# Reading a nanobody interface on a DjlA-domain protein

The target is a co-chaperone DjlA N-terminal domain-containing protein from Bacteroidales: MDFLEQFVTLTVATVKADREMSQKEIDTIVLLAEGLKLDTETVAKAIKTKMYQHDSAEAIARSVAAENKLVIMQACILVALADNKLKMQEVEFLNKINAALGLPQAAFVLAIASVCQNNPQIEIEGNVTNSDKKD

The starting binder is a 113-residue nanobody: QVQLQESGGGLVQPGGSLRLSCAASGTGSLSIFVGWYRQAPGKERELVASIFLLGDTLYAESVEGRFTISRDNVKNTLYLQMNSLKPEDTAMYYCRDFYTGSWGQGTQVTVSS

Predicted starting complex, target first:
């Protein structure tokens, strides 16, 4: 499995982690692919294929070459935050992927903190919601 | 909203060097993934180099070994060190945020004898 396929598989798996696919997340995958010098038409076709495949994301993450591990982790974080929301299902998934990549948790925390600092509009969604408290 | 502003372009002889800067300002800072594009007259914009917050870089083949991308996260500034410049490097150079898709306004680099 080459880097393009690993990139698409893992970023699409991130989109699928919250069971809600958004066009913003898909558009972000394509924008990141452009910055990575990947052929964006090939990436767009691969997204469609990977949306309906059931790959082991953790097994694929373990096979990522050392020089690509940080790229993959940071790309998945940006995809997860594409709609300005950080959902607990996505955080749990990203943490598993970071561990499968063999990356220290500090790298994961630093990357998330950087995106949140740059984008104060990002809403963090968890188990406790304010909807039950407002009337 | 992050605003991107390039500087450091100019006229230089073949074989010369320039250092481009892209400052992030407003309410934002440099994104996790940023890069440089260039657009020569009559051509499409092309990716020159890109860099992640956590260190990884990519270069177009035409500039590999001659250009170095770097970032200073304290100053919120992206750099492109351009060495051994050639006439084909003549272009408007733009920085880009690969999270928001935002572009800077561009800085002109002209390499001529």
């Amino acid at each position: 499995m080459d880097f393009l396929e690993q990139f698409v598989t893992l970023t699409v798996a991130t989109v699928k982690a919250d069971r809600e696919m958004s066009q913003k997340e898909i558009d972000t995958i394509v924008l990141l692919a452009e910055g990575l010098k990947l052929d964006t038409e090939t990436v767009a076709k691969a997204i469609k294929t990977k949306m309906y495949q059931h790959d082991s994301a953790e097994a694929i993450a373990r096979s990522v070459a050392a020089e690509n591990k940080l790229v993959i982790m940071q790309a998945c974080i940006l995809v997860a935050l594409a709609d300005n929301k950080l959902k607990m299902q996505e955080v749990e998934f990203l943490n598993k992927i970071n561990a499968a990549l063999g990356l220290p948790q500090a790298a994961f925390v630093l990357a998330i903190a950087s995106v949140c600092q740059n984008n104060p509009q990002i809403e963090i969604e968890g188990n406790v919601t304010n909807s039950d408290k407002k009337d | 909203q992050v605003q991107l502003q390039e500087s450091g372009g100019g006229l230089v002889q073949p074989g010369g060097s320039l250092r481009l800067s892209c400052a992030a300002s407003g309410t934002g800072s440099l994104s996790i993934f940023v890069g440089w594009y260039r657009q020569a007259p009559g051509k499409e914009r092309e990716l020159v180099a890109s860099i992640f917050l956590l260190g990884d870089t990519l270069y177009a083949e035409s500039v590999e070994g001659r250009f170095t991308i770097s970032r200073d996260n304290v100053k919120n500034t992206l750099y492109l060190q351009m060495n051994s410049l050639k006439p084909e490097d003549t272009a408007m150079y733009y920085c880009r945020d690969f999270y928001t898709g935002s572009w800077g306004q561009g800085t002109q680099v002209t390499v001529s004898s």

The site is mostly helical. One stretch of the target, Leu31 to Lys37, meets the nanobody's framework and all three binding loops (CDRs). Beside it lies a largely hydrophobic surface drawn from target Leu70 to Ala82 and Ala107 to Asn119.

Every structure and outcome here is a computational prediction, untested by experiment. Each variant builds on the best design so far, the incumbent. Numbering runs sequentially along each chain and follows no antibody scheme.

## CDR2 and its neighboring loops

Binder Tyr59 makes a backbone hydrogen bond to target Lys37. Binder Tyr99, in CDR3, rests against target Leu78, Leu81, Val115 and Asn119 and hydrogen-bonds to Leu81's backbone. Does Tyr59His/Tyr99Phe weaken binding?

Result: No, it strengthens predicted binding, and this becomes the incumbent. His59 has no steady contact, Phe99 touches target Leu78, Leu81 and Ala82, and binder Leu58 picks up target Lys37. A ring without a hydroxyl may suit that nonpolar patch, though either change could be responsible.

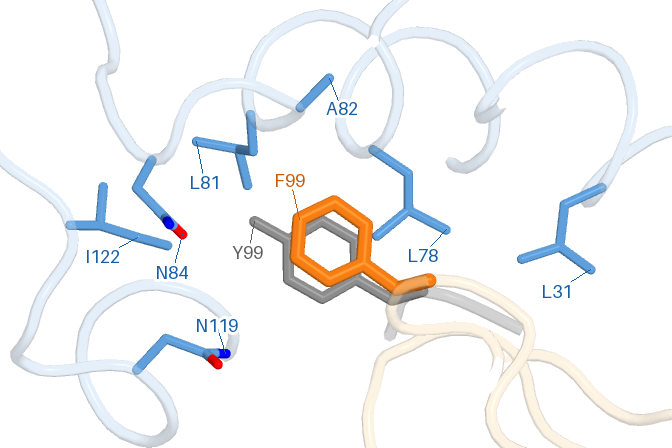
Tyr99Phe, with the old side chain gray, the new one orange and target residues blue, including Leu78, Leu81 and Ala82. Throughout, dashed lines are the polar contacts of just the one model drawn; only those that persist from model to model count as bonds in the text.

In CDR2, Ser50 hydrogen-bonds to the backbone of target Gly35. Binder Leu54 touches target Leu70 and Gln74, and its backbone bonds to the latter. Would you keep the Ser50Met/Leu54Val variant or drop it?

Result: Drop it; predicted binding suffers badly. No reliable bound arrangement emerges. Methionine may crowd the target backbone, or the shorter valine may fall short of Leu70.

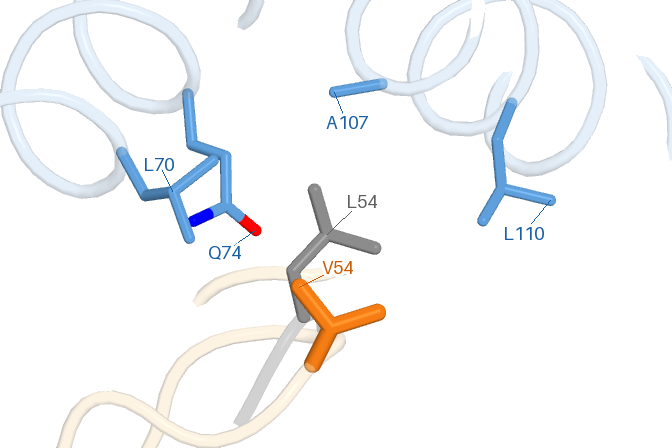
Leu54Val, laid onto the incumbent's pose, near target Leu70, Gln74, Ala107 and Leu110.

Leu30, in CDR1, only grazes target Asn118. If Leu30Ser were adopted, would it be worth keeping?

Result: No, modelled binding declines. Ser30 finds no steady partner, and binder Ile32 loses target Gln74, although binder Leu53 and Leu54 gain contacts around target Ala111. The leucine may help shape its loop, which would let it matter with little direct contact.

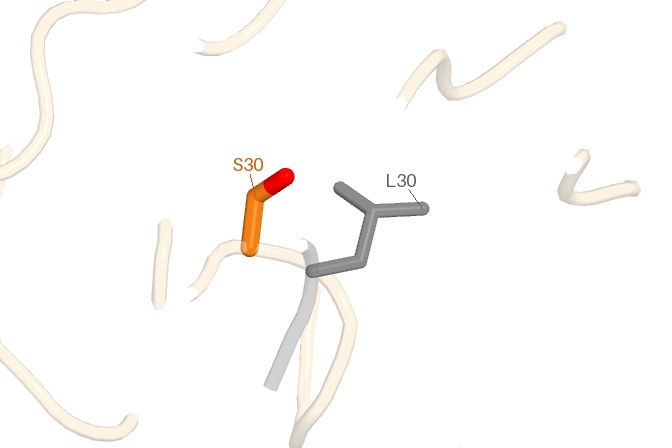
Leu30Ser, with no target residue close enough to draw.

Binder Asp56 lies against target Val71, while binder Ser50 holds the backbone of target Gly35. Is there any binding benefit from Ser50Ala/Asp56Tyr?

Result: None. It is a major predicted liability, and the nanobody's placement becomes uncertain. Alanine cannot make serine's side-chain hydrogen bond, and tyrosine adds considerable bulk. Either could account for the loss.

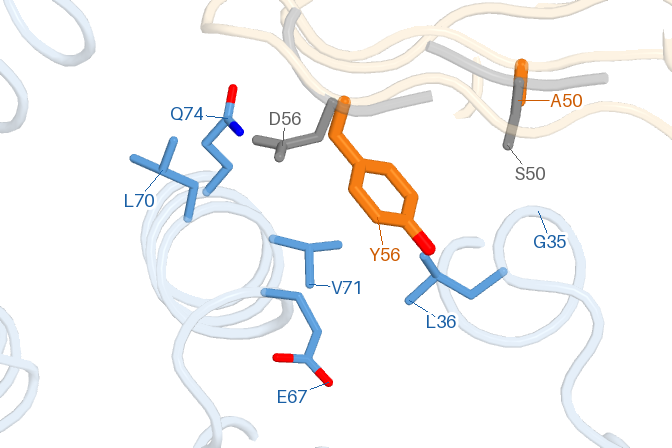
Ser50Ala/Asp56Tyr, with target residues including Gly35, Leu36, Leu70 and Val71.

## Hydrophobic side chains across the CDRs

Phe98, in CDR3, sets its ring against target Leu31 and Gly35. Does Phe98Gln weaken binding?

Result: Yes, predicted binding falls sharply. Gln98 still touches Gly35 and hydrogen-bonds to Leu31's backbone, and binder Phe99 gains target Thr28. However, framework Tyr37 loses its hydrogen bond to target Glu34. A new polar bond apparently cannot make up for a broad nonpolar face and a disturbed neighbor.

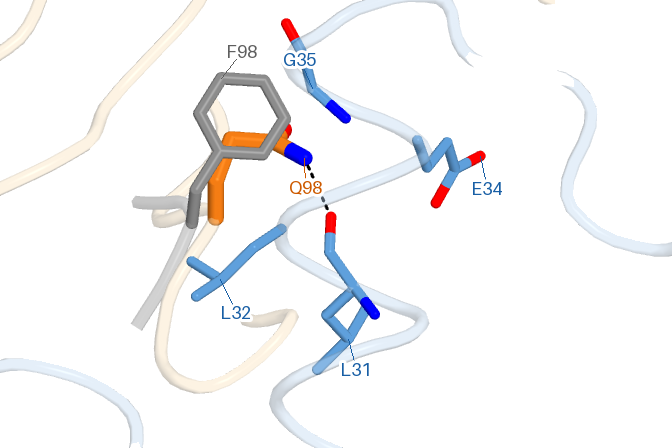
Phe98Gln beside target Leu31, Leu32, Glu34 and Gly35.

Binder Ile32 nestles among target Gln74, Leu78 and Val115, while binder Phe98 covers target Leu31 and Gly35. Would you keep the Ile32Val/Phe98Glu variant or drop it?

Result: Drop it; computed binding is far worse, with no trustworthy pose. The glutamine variant makes the lost ring the likelier cause, and burying a charge is generally costly. This pair cannot tell us what valine does alone.

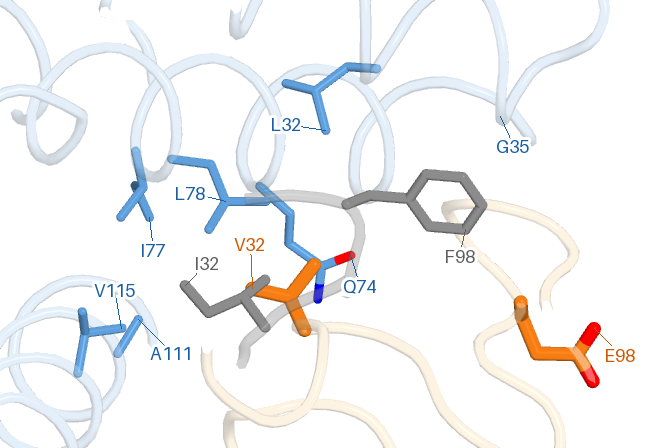
Ile32Val/Phe98Glu, with target residues including Gly35, Gln74, Leu78 and Val115.

In CDR2, Leu53 makes a backbone hydrogen bond to target Gln74, and Asp56 touches target Val71. Would Leu53Asn/Asp56Leu be worth adopting?

Result: No, predicted binding declines steeply. Leucine beside a valine sounds reasonable, but the complex is too uncertain for contacts to explain the result. Moving nonpolar bulk from one loop position to another may disturb CDR2's shape.

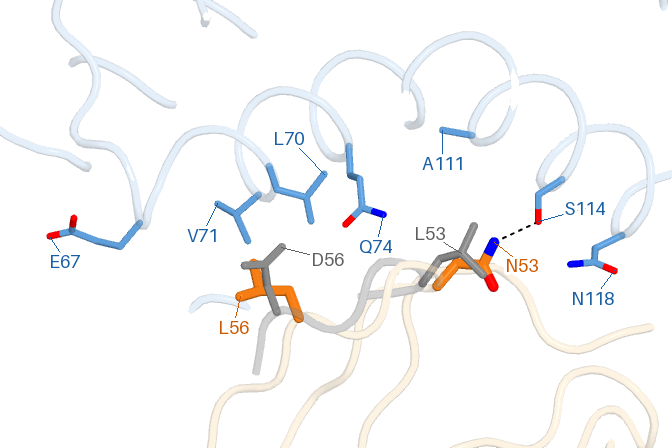
Leu53Asn/Asp56Leu, with target residues including Val71, Gln74, Ala111 and Ser114.

Phe33, in CDR1, fits against target Leu32, Gly35 and Leu36. Does Phe33Trp bring any binding benefit?

Result: None. It is a severe liability in the prediction, which finds no convincing way to dock it. Glycine leaves a shallow hollow between the target's leucines, and tryptophan's double ring may be too large for it.

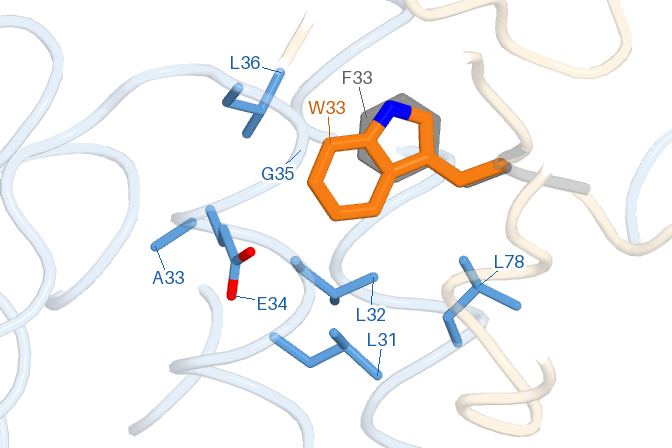
Phe33Trp, laid onto the incumbent's pose, near target Leu32, Gly35, Leu36 and Leu78.

Binder Ser29 touches and hydrogen-bonds to target Asn118, while Phe33 occupies that same hollow. Does Ser29Ala/Phe33Arg weaken binding?

Result: Yes, it is expected to weaken it greatly, and the binding geometry is unresolved. Arginine would bring a charge between leucines, while alanine removes a hydroxyl. The effects cannot be separated, but both variants at position 33 fit a preference for phenylalanine.

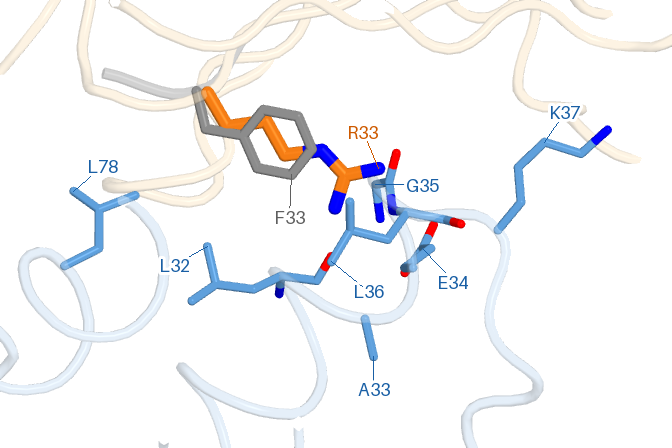
Phe33Arg, laid onto the incumbent's pose, near target Leu32, Glu34, Gly35 and Leu36.

## The CDR2 strands and the CDR3 contact patch

Binder Leu58 leans on target Leu36 and Lys37, where a helix gives way to a loop. Would you keep the Leu58Asn variant or drop it?

Result: Keep it; predicted binding improves, making this the incumbent. Asn58 retains only the Lys37 contact, and binder His59 gains a backbone hydrogen bond to that lysine. Further away, binder Phe99 gains target Val115, while binder Ser29 loses its packing against target Asn118. A polar residue may suit this edge and let the neighboring backbone settle.

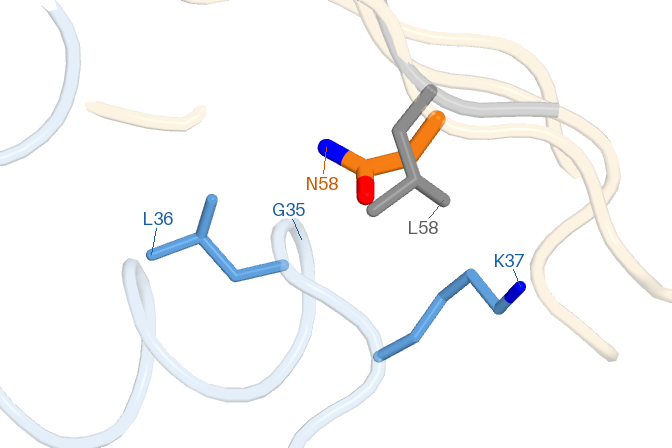
Leu58Asn beside target Gly35, Leu36 and Lys37.

Binder Ser50 still bonds to target Gly35, and binder Leu54 still meets target Leu70 and Gln74. If Ser50Arg/Leu54Tyr were adopted, would it be worth keeping?

Result: No, modelled binding drops a long way, leaving no dependable pose. Both replacements are larger, so crowding is plausible. Every variant that replaces Ser50 has also given up its hydroxyl, although each carries a second change.

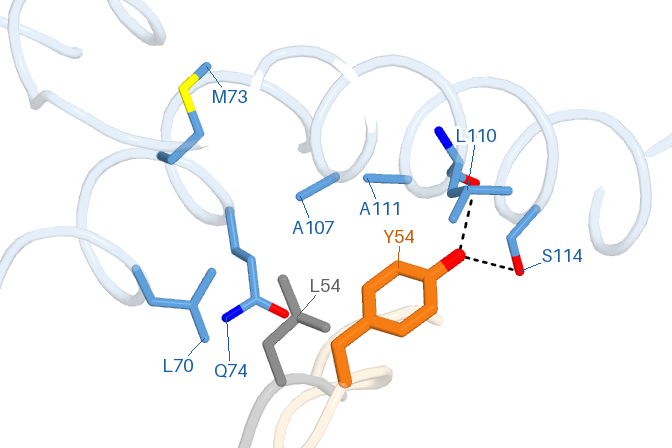
Leu54Tyr among target residues including Leu70, Met73, Gln74 and Leu110.

Binder Asn58 touches target Lys37, and binder Phe99 now spans target Leu78, Leu81, Ala82, Val115 and Asn119. Any binding benefit from Asn58Leu/Phe99Leu?

Result: None. The predicted cost is large. Leu99 reaches only Leu78 and Leu81. Leu58 recovers target Leu36, but among other shifts, binder His59 loses its bond to Lys37 and binder Leu54 leaves target Leu70. Undoing a helpful change probably explains part of the loss, and reduced coverage at position 99 may add to it.

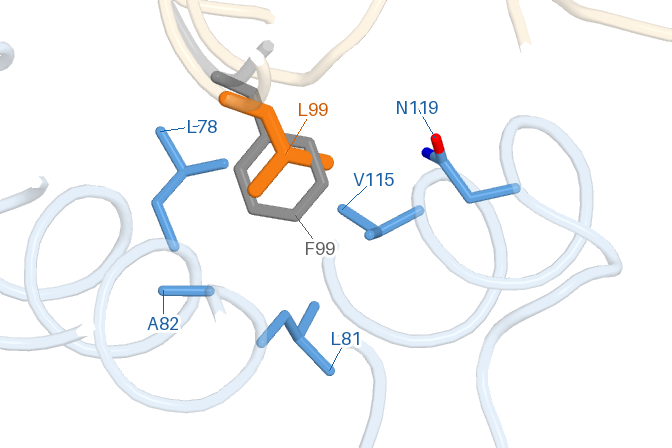
Phe99Leu beside target Leu78, Leu81, Ala82, Val115 and Asn119.

Binder His59 holds target Lys37 through a backbone hydrogen bond. Does His59Gln weaken binding?

Result: No, predicted binding looks unaffected, and the incumbent keeps histidine. Gln59 makes the same bond, presumably because a main-chain contact asks little of the side chain.

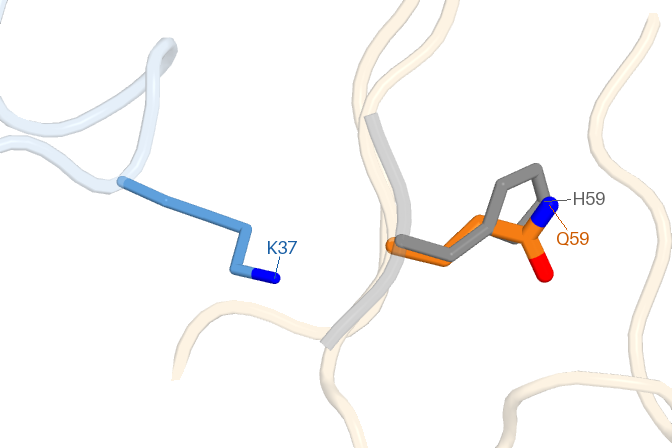
His59Gln beside target Lys37.

## Around target Val71 and Gln74

Binder Ile32 contacts target Gln74, Leu78, Ala111 and Val115, and binder Asp56 rests on target Val71. Would you keep the Ile32Val/Asp56Gly variant or drop it?

Result: Keep it; computed binding improves, and it takes over as incumbent. Val32 keeps those contacts except Ala111, and Gly56 merely brushes Val71. Binder Leu53 gains a backbone hydrogen bond to Gln74, and binder Leu54 reaches target Leu110.

Glycine may ease the CDR2 turn or spare a nonpolar surface a nearby charge, but neither change is tested alone. Valine's presence here also points to Phe98Glu as the problem in its earlier pairing.

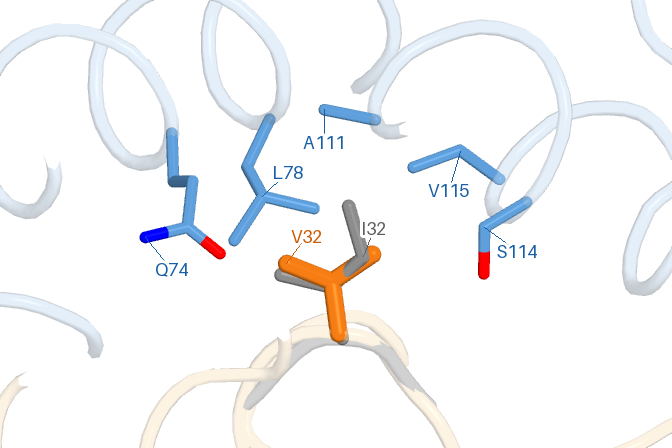
Ile32Val among target Gln74, Leu78, Ala111, Ser114 and Val115.

Binder Phe52 bridges two target helices, touching Leu36, Val71 and Gln74. Would Phe52Trp be worth keeping for binding purposes?

Result: Not especially; predicted binding barely changes, so phenylalanine stays. Trp52 keeps the same partners and adds target Ala75. There seems to be room for a larger ring, but little reward for filling it.

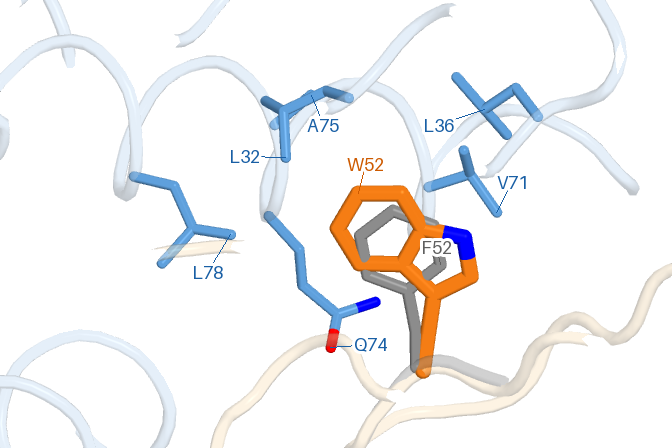
Phe52Trp among target residues including Leu36, Val71, Gln74 and Ala75.

## The whole interface

The best design carries Ile32Val/Asp56Gly/Leu58Asn/Tyr59His/Tyr99Phe and is predicted to bind far better than the start, with a confidently modelled interface.

Its sequence is: QVQLQESGGGLVQPGGSLRLSCAASGTGSLSVFVGWYRQAPGKERELVASIFLLGGTNHAESVEGRFTISRDNVKNTLYLQMNSLKPEDTAMYYCRDFFTGSWGQGTQVTVSS

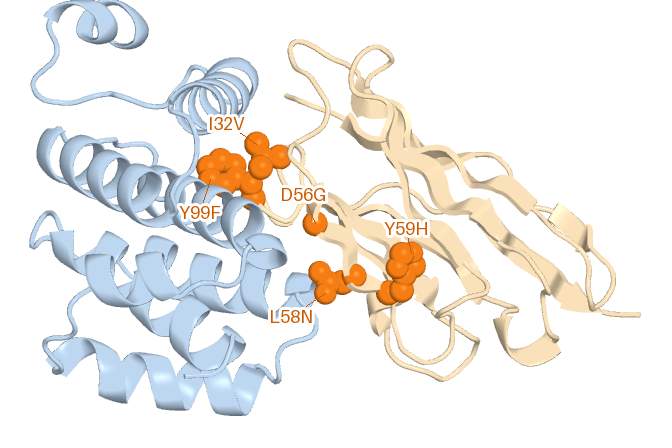
The final complex, with the target pale blue, the binder pale orange and side chains that differ from the start as orange spheres.

The predictions favor phenylalanines against this target's nonpolar helical surfaces. Binder Phe33 and Phe98 cover target Gly35 and its neighboring leucines, and binder Phe99 spreads over the patch around target Leu78 and Leu81. Binder position 52 accepts either phenylalanine or tryptophan, while Val32 and Leu54 supply aliphatic packing near target Gln74.

Polar contacts surround these residues. Binder Tyr37 hydrogen-bonds to target Glu34 and binder Arg96 forms a salt bridge with it, though neither is varied. Binder Ser50 bonds to target Gly35, and binder Ser29 to target Asn118. Beside target Lys37, the predictions prefer asparagine to leucine at binder position 58 and accept histidine or glutamine at 59. Glycine at 56 is favored in combination with Val32.

The clearest things to avoid in the binder are tryptophan at 33, a polar replacement for Phe98, and serine at 30. Paired changes give more tentative warnings against replacing Ser50, Leu53 or Leu54, putting a charge at 33, placing a large hydrophobic residue at 56, or shrinking Phe99 to leucine.